Side-chain changes in a nanobody against a Moraxella Fis-like protein

The target is a putative Fis-like DNA-binding protein from Moraxella.

Target sequence: MIDYTKTPDQPLSVYVEHAVQKFFENADTEHAGRLYEVFLHDLEQSLFAATLRHTNGNQSKTAELLGMNRGTLRTKLKFHGLI

Starting nanobody, numbered sequentially along the chain: QWQLVESGGGLVQAGGSLRLSCTASGFTVSSNKMAWYRQTAGNEREWVAFIYPKGLLIYAKSVKGRFTISRDNAKNTVYLQMNSLKPEDTAVYYCATRNVSYRIEEDKDYWGQGTPVTVSS

Predicted structure:
Amino acid sequence: MIDYTKTPDQPLSVYVEHAVQKFFENADTEHAGRLYEVFLHDLEQSLFAATLRHTNGNQSKTAELLGMNRGTLRTKLKFHGLI
Amino acid sequence: QWQLVESGGGLVQAGGSLRLSCTASGFTVSSNKMAWYRQTAGNEREWVAFIYPKGLLIYAKSVKGRFTISRDNAKNTVYLQMNSLKPEDTAVYYCATRNVSYRIEEDKDYWGQGTPVTVSS
Repeated sequence: MIDYTKTPDQPLSVYVEHAVQKFFENADTEHAGRLYEVFLHDLEQSLFAATLRHTNGNQSKTAELLGMNRGTLRTKLKFHGLI
Repeated sequence: QWQLVESGGGLVQAGGSLRLSCTASGFTVSSNKMAWYRQTAGNEREWVAFIYPKGLLIYAKSVKGRFTISRDNAKNTVYLQMNSLKPEDTAVYYCATRNVSYRIEEDKDYWGQGTPVTVSS
């Protein structure tokens, strides 16, 4: 019997779609050409912090897990105050 | 540790202006997304304005063209200039930020104590 009281986790795209909808519902910036900048900032900050937490602060392992260049990651970590 | 202290609230007639201040300690306002929220009795806090580290400003529809968020990095302070105030702007205003650090189990929000604003008709 399938347990209908548990729903599967939603794909990331569903959460992103909801966030975009909420942004347009609440933010009345007609020149919201900054939507990408807003979402990228928030995404990077949370993604990097959570991944660093997983690696116990190991920047090399974090870069490997993210598939990012280590120098690029270090620059972004400094920008977000994570190092 | 991280602390936010708001000031500048008070009683003002509709159409008037107020400037709120939020002084931060333990971190720099220029390196963090800073926010103003407000809360009316019996309701959840709602965001009003954000200022991002690179200076991007985002406003709620309800305050567009009337409120301006800004910061003074030398004073480590964020401001909310509120013009053309309406009775609907009556609320407790909070300054907020989020500490995003891998050294804590999860991201943590920090709030000031709040500064009350009353706009009479």

All structures and binding effects described here are computed, not measured.

The first mutant carries Glu105→Asp in the nanobody's CDR3, where the glutamate only grazes target Arg53. The predicted effect is neutral, so the starting design remains the template, the best design so far, on which each mutant is built and against which it is judged. Aspartate grazes the same arginine, and side-chain length probably matters little at so marginal a contact.

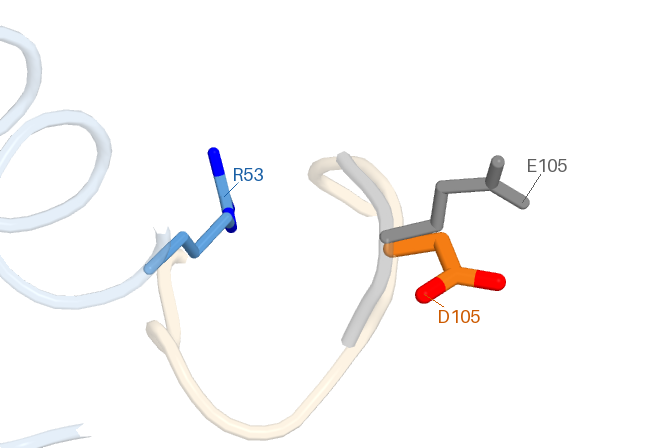
Glu105→Asp near target Arg53, with the old side chain in gray, the new one in orange and target residues in blue. In every panel, a dashed line is a polar contact in that particular model; the discussion ignores those that don't recur across predictions.

Tyr52→Asn + Val100→Met alters two loops. In CDR2, Tyr52 rests against target Val38 and His41, while in CDR3, Val100 meets target Gln45. This mutant is expected to be a weaker binder and is set aside. It cannot be placed reliably on the target, so its contacts are unknown. Loss of the aromatic ring, crowding by the longer methionine, or both could be responsible.

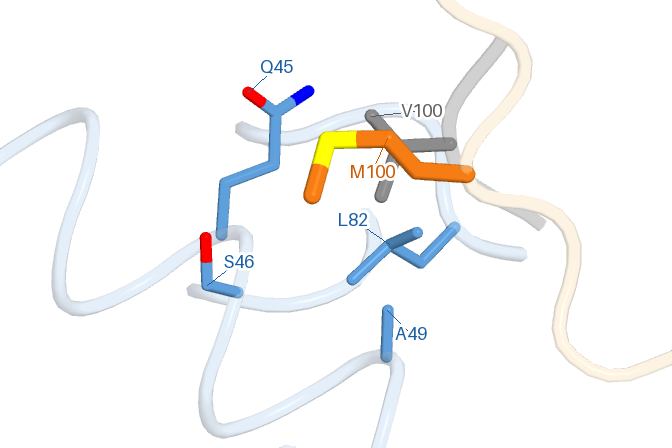
Val100→Met with target Gln45, Ser46, Ala49 and Leu82.

Glu106→Gln removes the charge from a CDR3 residue that just brushes target Arg53. Predicted binding is essentially unchanged, and the template stays. Glutamine makes the same faint contact, suggesting that this charge contributes little.

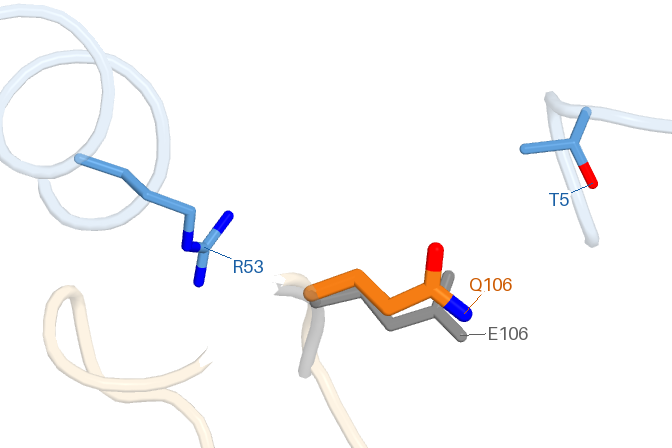
Glu106→Gln with target Thr5 and Arg53.

Tyr52→Phe takes the hydroxyl off the ring that lies against target Val38 and His41. The predicted effect is neutral, and tyrosine is retained. Phenylalanine touches both residues, and binder Lys61 gains a packing contact with target Asn26. In this template, the ring alone appears sufficient.

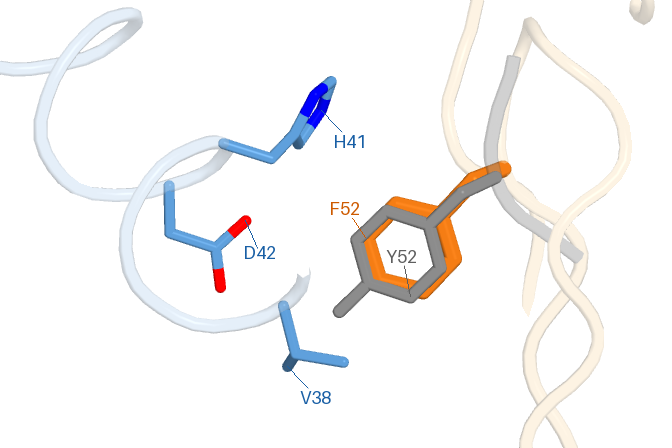
Tyr52→Phe with target Val38, His41 and Asp42.

Leu56→Tyr replaces a CDR2 side chain lying across target Arg34, Glu37 and Val38. The predicted effect is positive, and this mutant becomes the template. Tyrosine keeps the same neighbors, while binder Tyr52 now also packs against target Asp42, and binder Lys61 against target Asn26. A broad ring with a polar tip plausibly suits this patch, where a hydrophobic valine sits beside charged residues.

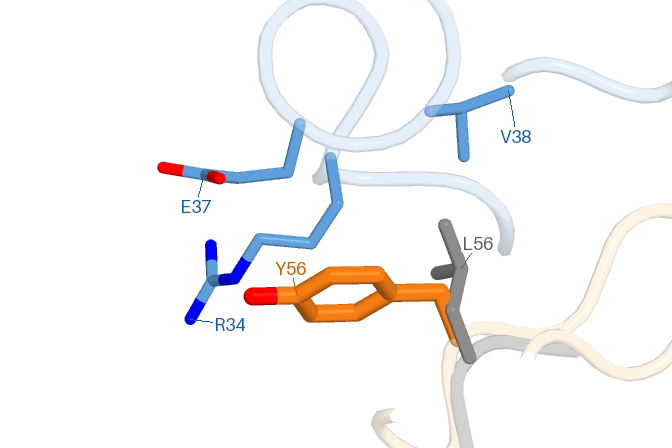
Leu56→Tyr with target Arg34, Glu37 and Val38.

Ser101→Gln lengthens a CDR3 residue whose backbone hydrogen-bonds to target Arg53. A stronger binder is expected, so the change is carried forward. The backbone bond persists, and the backbone of binder Tyr102 now bonds to that arginine too. The longer side chain may act indirectly, by influencing how the loop sits.

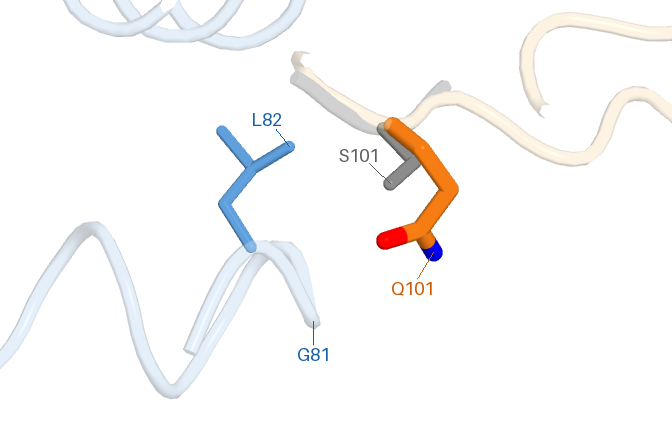
Ser101→Gln with target Gly81 and Leu82.

Ile58→Met + Tyr102→Glu involves two separate patches. Ile58 in CDR2 contacts target Phe23 and Val38, and Tyr102 in CDR3 covers target Ala49, Leu52, Arg53 and Gly57. The predicted effect is strongly negative, and neither change is kept. No dependable bound structure emerges. A carboxylate would probably be costly against the target's alanine and leucine, even with an arginine nearby, but the flexible methionine may share the blame.

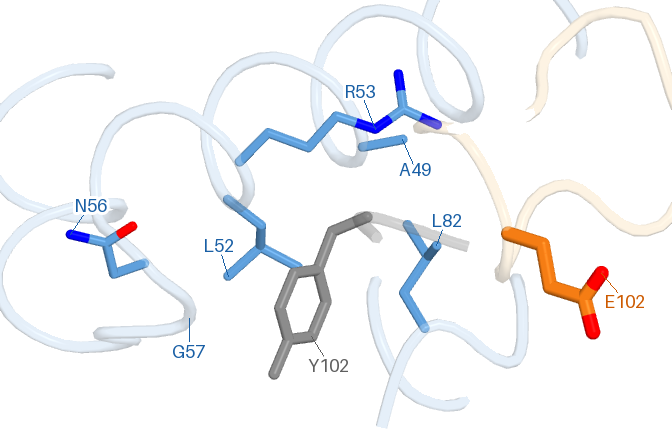
Tyr102→Glu, laid onto the template's pose, with target Ala49, Leu52, Arg53, Asn56, Gly57 and Leu82.

Asn99→Arg + Tyr102→Trp changes a CDR3 residue with no lasting target contact, along with the tyrosine that covers the patch around target Leu52. This mutant is expected to be a stronger binder, and both changes enter the template. Trp102 lies against target Ala49, Leu52, Asn56 and Gly57 and keeps the backbone bond to target Arg53. That arginine loses its salt bridge to binder Asp107 but gains packing from binder Glu105. The larger ring may cover the patch better. Arg99 finds no steady partner, yet it could affect charge balance or loop shape, so the credit cannot be assigned to either change alone.

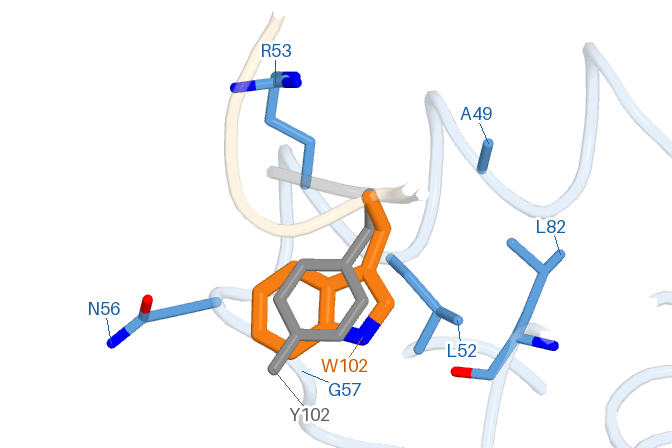
Tyr102→Trp with target Ala49, Leu52, Arg53, Asn56, Gly57 and Leu82.

Tyr52→Phe is now made in the updated template, where the tyrosine touches target Val38, His41 and Asp42 and hydrogen-bonds to the aspartate. Here the predicted effect is negative, so tyrosine stays. Phenylalanine keeps its hold on Val38 and His41 but loses Asp42. Binder Tyr56 also loses target Val38, although binder Lys61 gains packing with target Glu25 and binder Lys64 a salt bridge to target Asp28. The likely difference from the earlier neutral result is that the hydroxyl now has a partner: the cost of a change depends on its background.

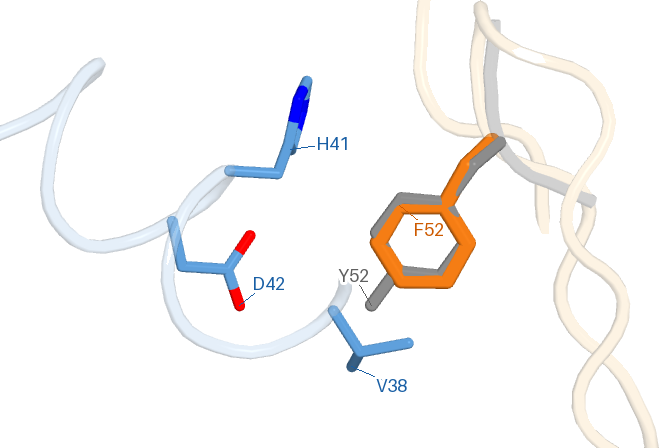
Tyr52→Phe with target Val38, His41 and Asp42.

Tyr56→Phe removes the hydroxyl from the ring beside target Arg34, Glu37 and Val38. A weaker binder is expected, and the template stands. Phenylalanine has the same neighbors, so the contacts do not explain the loss. A polar tip may simply be more compatible with the charged surroundings.

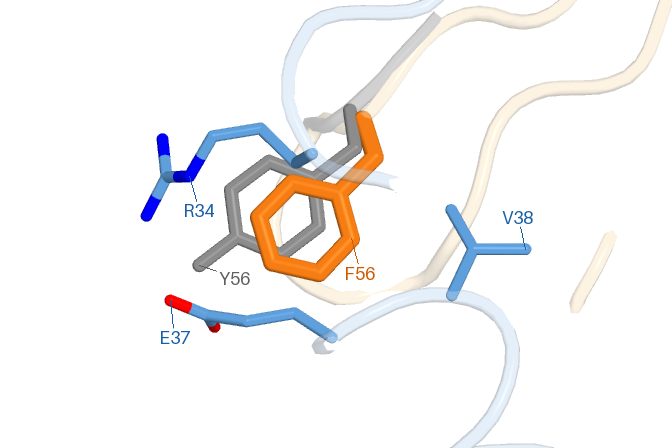
Tyr56→Phe with target Arg34, Glu37 and Val38.

Lys33→Pro + Val100→Thr replaces the CDR1 lysine that forms a salt bridge with target Asp42 and the valine that meets target Gln45. The predicted effect is negative and large, and the pair is dropped. Threonine still touches Gln45, while proline contacts target His41 and cannot form the salt bridge. The lost charge pair is a likely cause, though backbone strain from proline or the polarity of threonine could contribute.

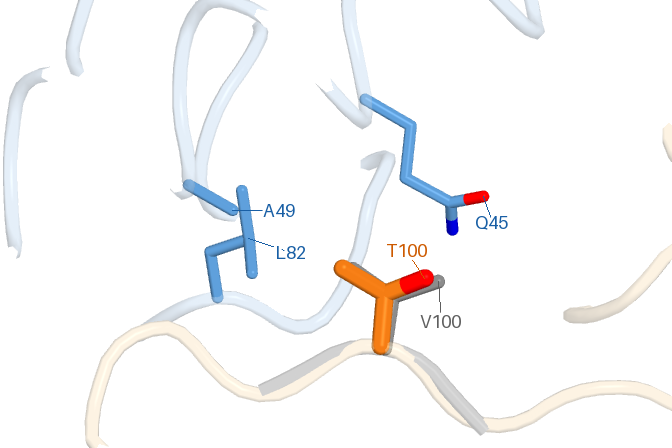
Val100→Thr with target Gln45, Ala49 and Leu82.

Lys33→Tyr changes only the lysine paired with target Asp42. This mutant is expected to be a much weaker binder, so lysine remains. Tyrosine makes no persistent contact with the target. With position 33 isolated, the result supports the inference that the salt bridge anchors the interface and that aromatic bulk cannot replace it.

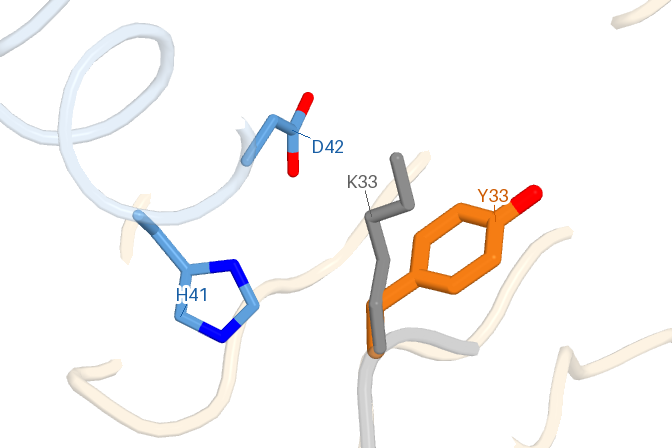
Lys33→Tyr with target His41 and Asp42.

Pro53→Lys replaces a CDR2 proline nestled against target His41 and Phe79. The predicted effect is negative, and proline is kept. Lysine touches Phe79 and hydrogen-bonds to its backbone, but no longer packs against His41. The new bond apparently fails to repay the lost packing or the lost rigidity of the loop.

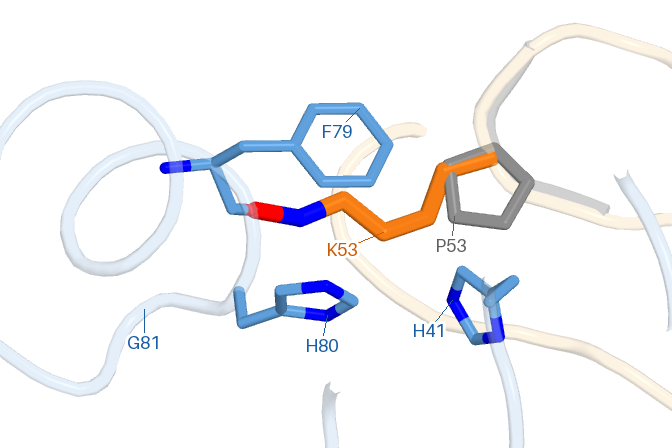
Pro53→Lys with target His41, Phe79, His80 and Gly81.

Asp109→Ser removes a CDR3 charge that has no stable contact with the target. Binding is expected to stay about the same, and the change is not adopted. Serine likewise finds no partner, which probably explains the tolerance. Binder Trp102 gains packing against target Arg53 without evident benefit.

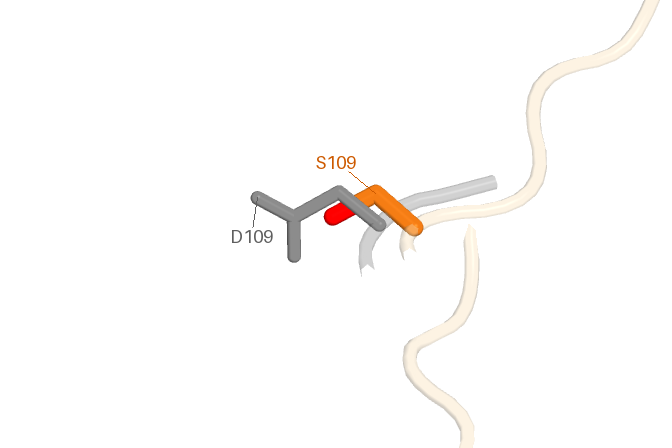
Asp109→Ser, with no target residue close enough to be drawn.

Pro53→Arg puts a long, charged side chain in place of the ring that touches target His41 and Phe79. The mutant is expected to be a weaker binder and is set aside. Like lysine, arginine contacts Phe79 and bonds to its backbone while giving up His41. Together, these results suggest a preference for a compact, rigid residue, although an unwelcome positive charge would also fit both.

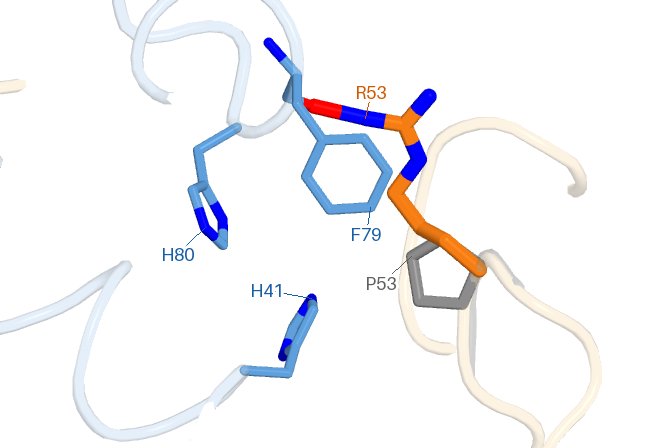
Pro53→Arg with target His41, Phe79 and His80.

Gln101→Met alters a residue that, in the current template, only skims target Arg53 and Leu82. The predicted effect is neutral, so glutamine stays. Methionine makes a backbone hydrogen bond to Arg53. Since it does about as well as glutamine, the earlier gain over serine may reflect length or backbone preference more than the amide group.

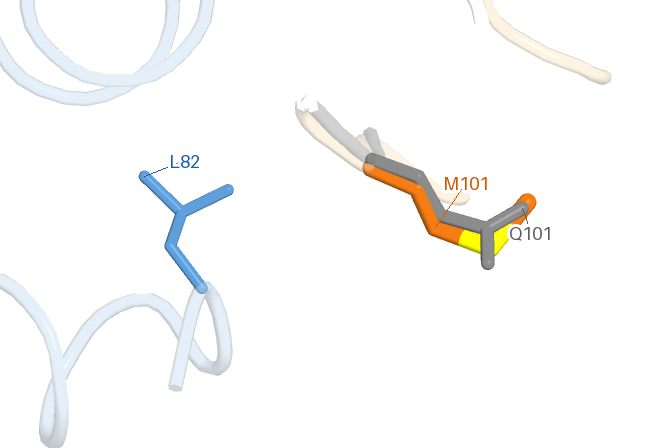
Gln101→Met with target Leu82.

Tyr59→Val + Ile104→Tyr changes two residues that hydrogen-bond through their main chains, Tyr59 in CDR2 to the backbone of target Asp28 and Ile104 in CDR3 to target Arg53. The predicted effect is negative, and the template is unchanged. Both bonds survive, and Val59 adds packing against Asp28. Binder Lys61 gains packing with target Glu25 and binder Lys64 a salt bridge to Asp28, while binder Tyr56 loses target Val38. That loss may matter, but the contacts give no clear explanation, and neither change can be singled out.

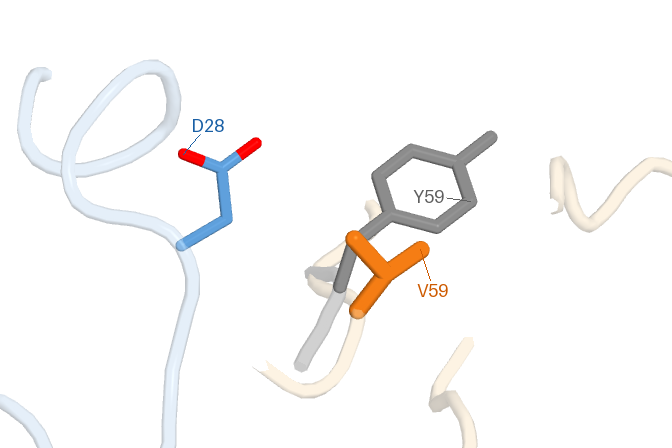
Tyr59→Val with target Asp28.

The best design overall carries Leu56→Tyr + Asn99→Arg + Ser101→Gln + Tyr102→Trp. It is expected to be a much stronger binder than the starting nanobody, and its interface is modelled with confidence.

Final sequence: QWQLVESGGGLVQAGGSLRLSCTASGFTVSSNKMAWYRQTAGNEREWVAFIYPKGYLIYAKSVKGRFTISRDNAKNTVYLQMNSLKPEDTAVYYCATRRVQWRIEEDKDYWGQGTPVTVSS

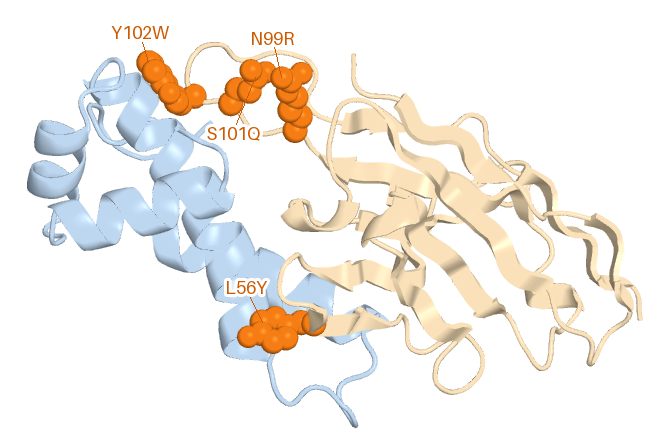
The whole final complex, with the target in pale blue, the binder in pale orange and the side chains that differ from the start as orange spheres.

Along the target helix bearing Val38, His41 and Asp42, the predictions favor a binder that combines charge pairing with aromatic packing. Binder Lys33 supplies a salt bridge to the aspartate, and Tyr52 adds a ring and a hydrogen bond. At binder position 56, tyrosine is preferred over leucine or phenylalanine, and at position 53, proline fits against target His41 and Phe79. Binder framework residues Trp47, Lys61 and Lys64 extend the modelled interface over target Phe24 to Glu30, though no mutant tests them.

In CDR3, the predictions favor a longer side chain at position 101, glutamine or methionine, and a large aromatic at 102 over target Ala49 and Leu52, with the loop's backbone bonded to target Arg53. Tryptophan does best at 102, with the caveat that it is tested only alongside Arg99. Binder positions 105, 106 and 109 tolerate the modest changes tried.

The predictions argue against giving up binder Lys33, removing the hydroxyl of Tyr52 or Tyr56 in the final design, or placing a long basic residue at position 53. Glutamate at 102 is also suspect, although that evidence comes from a paired change.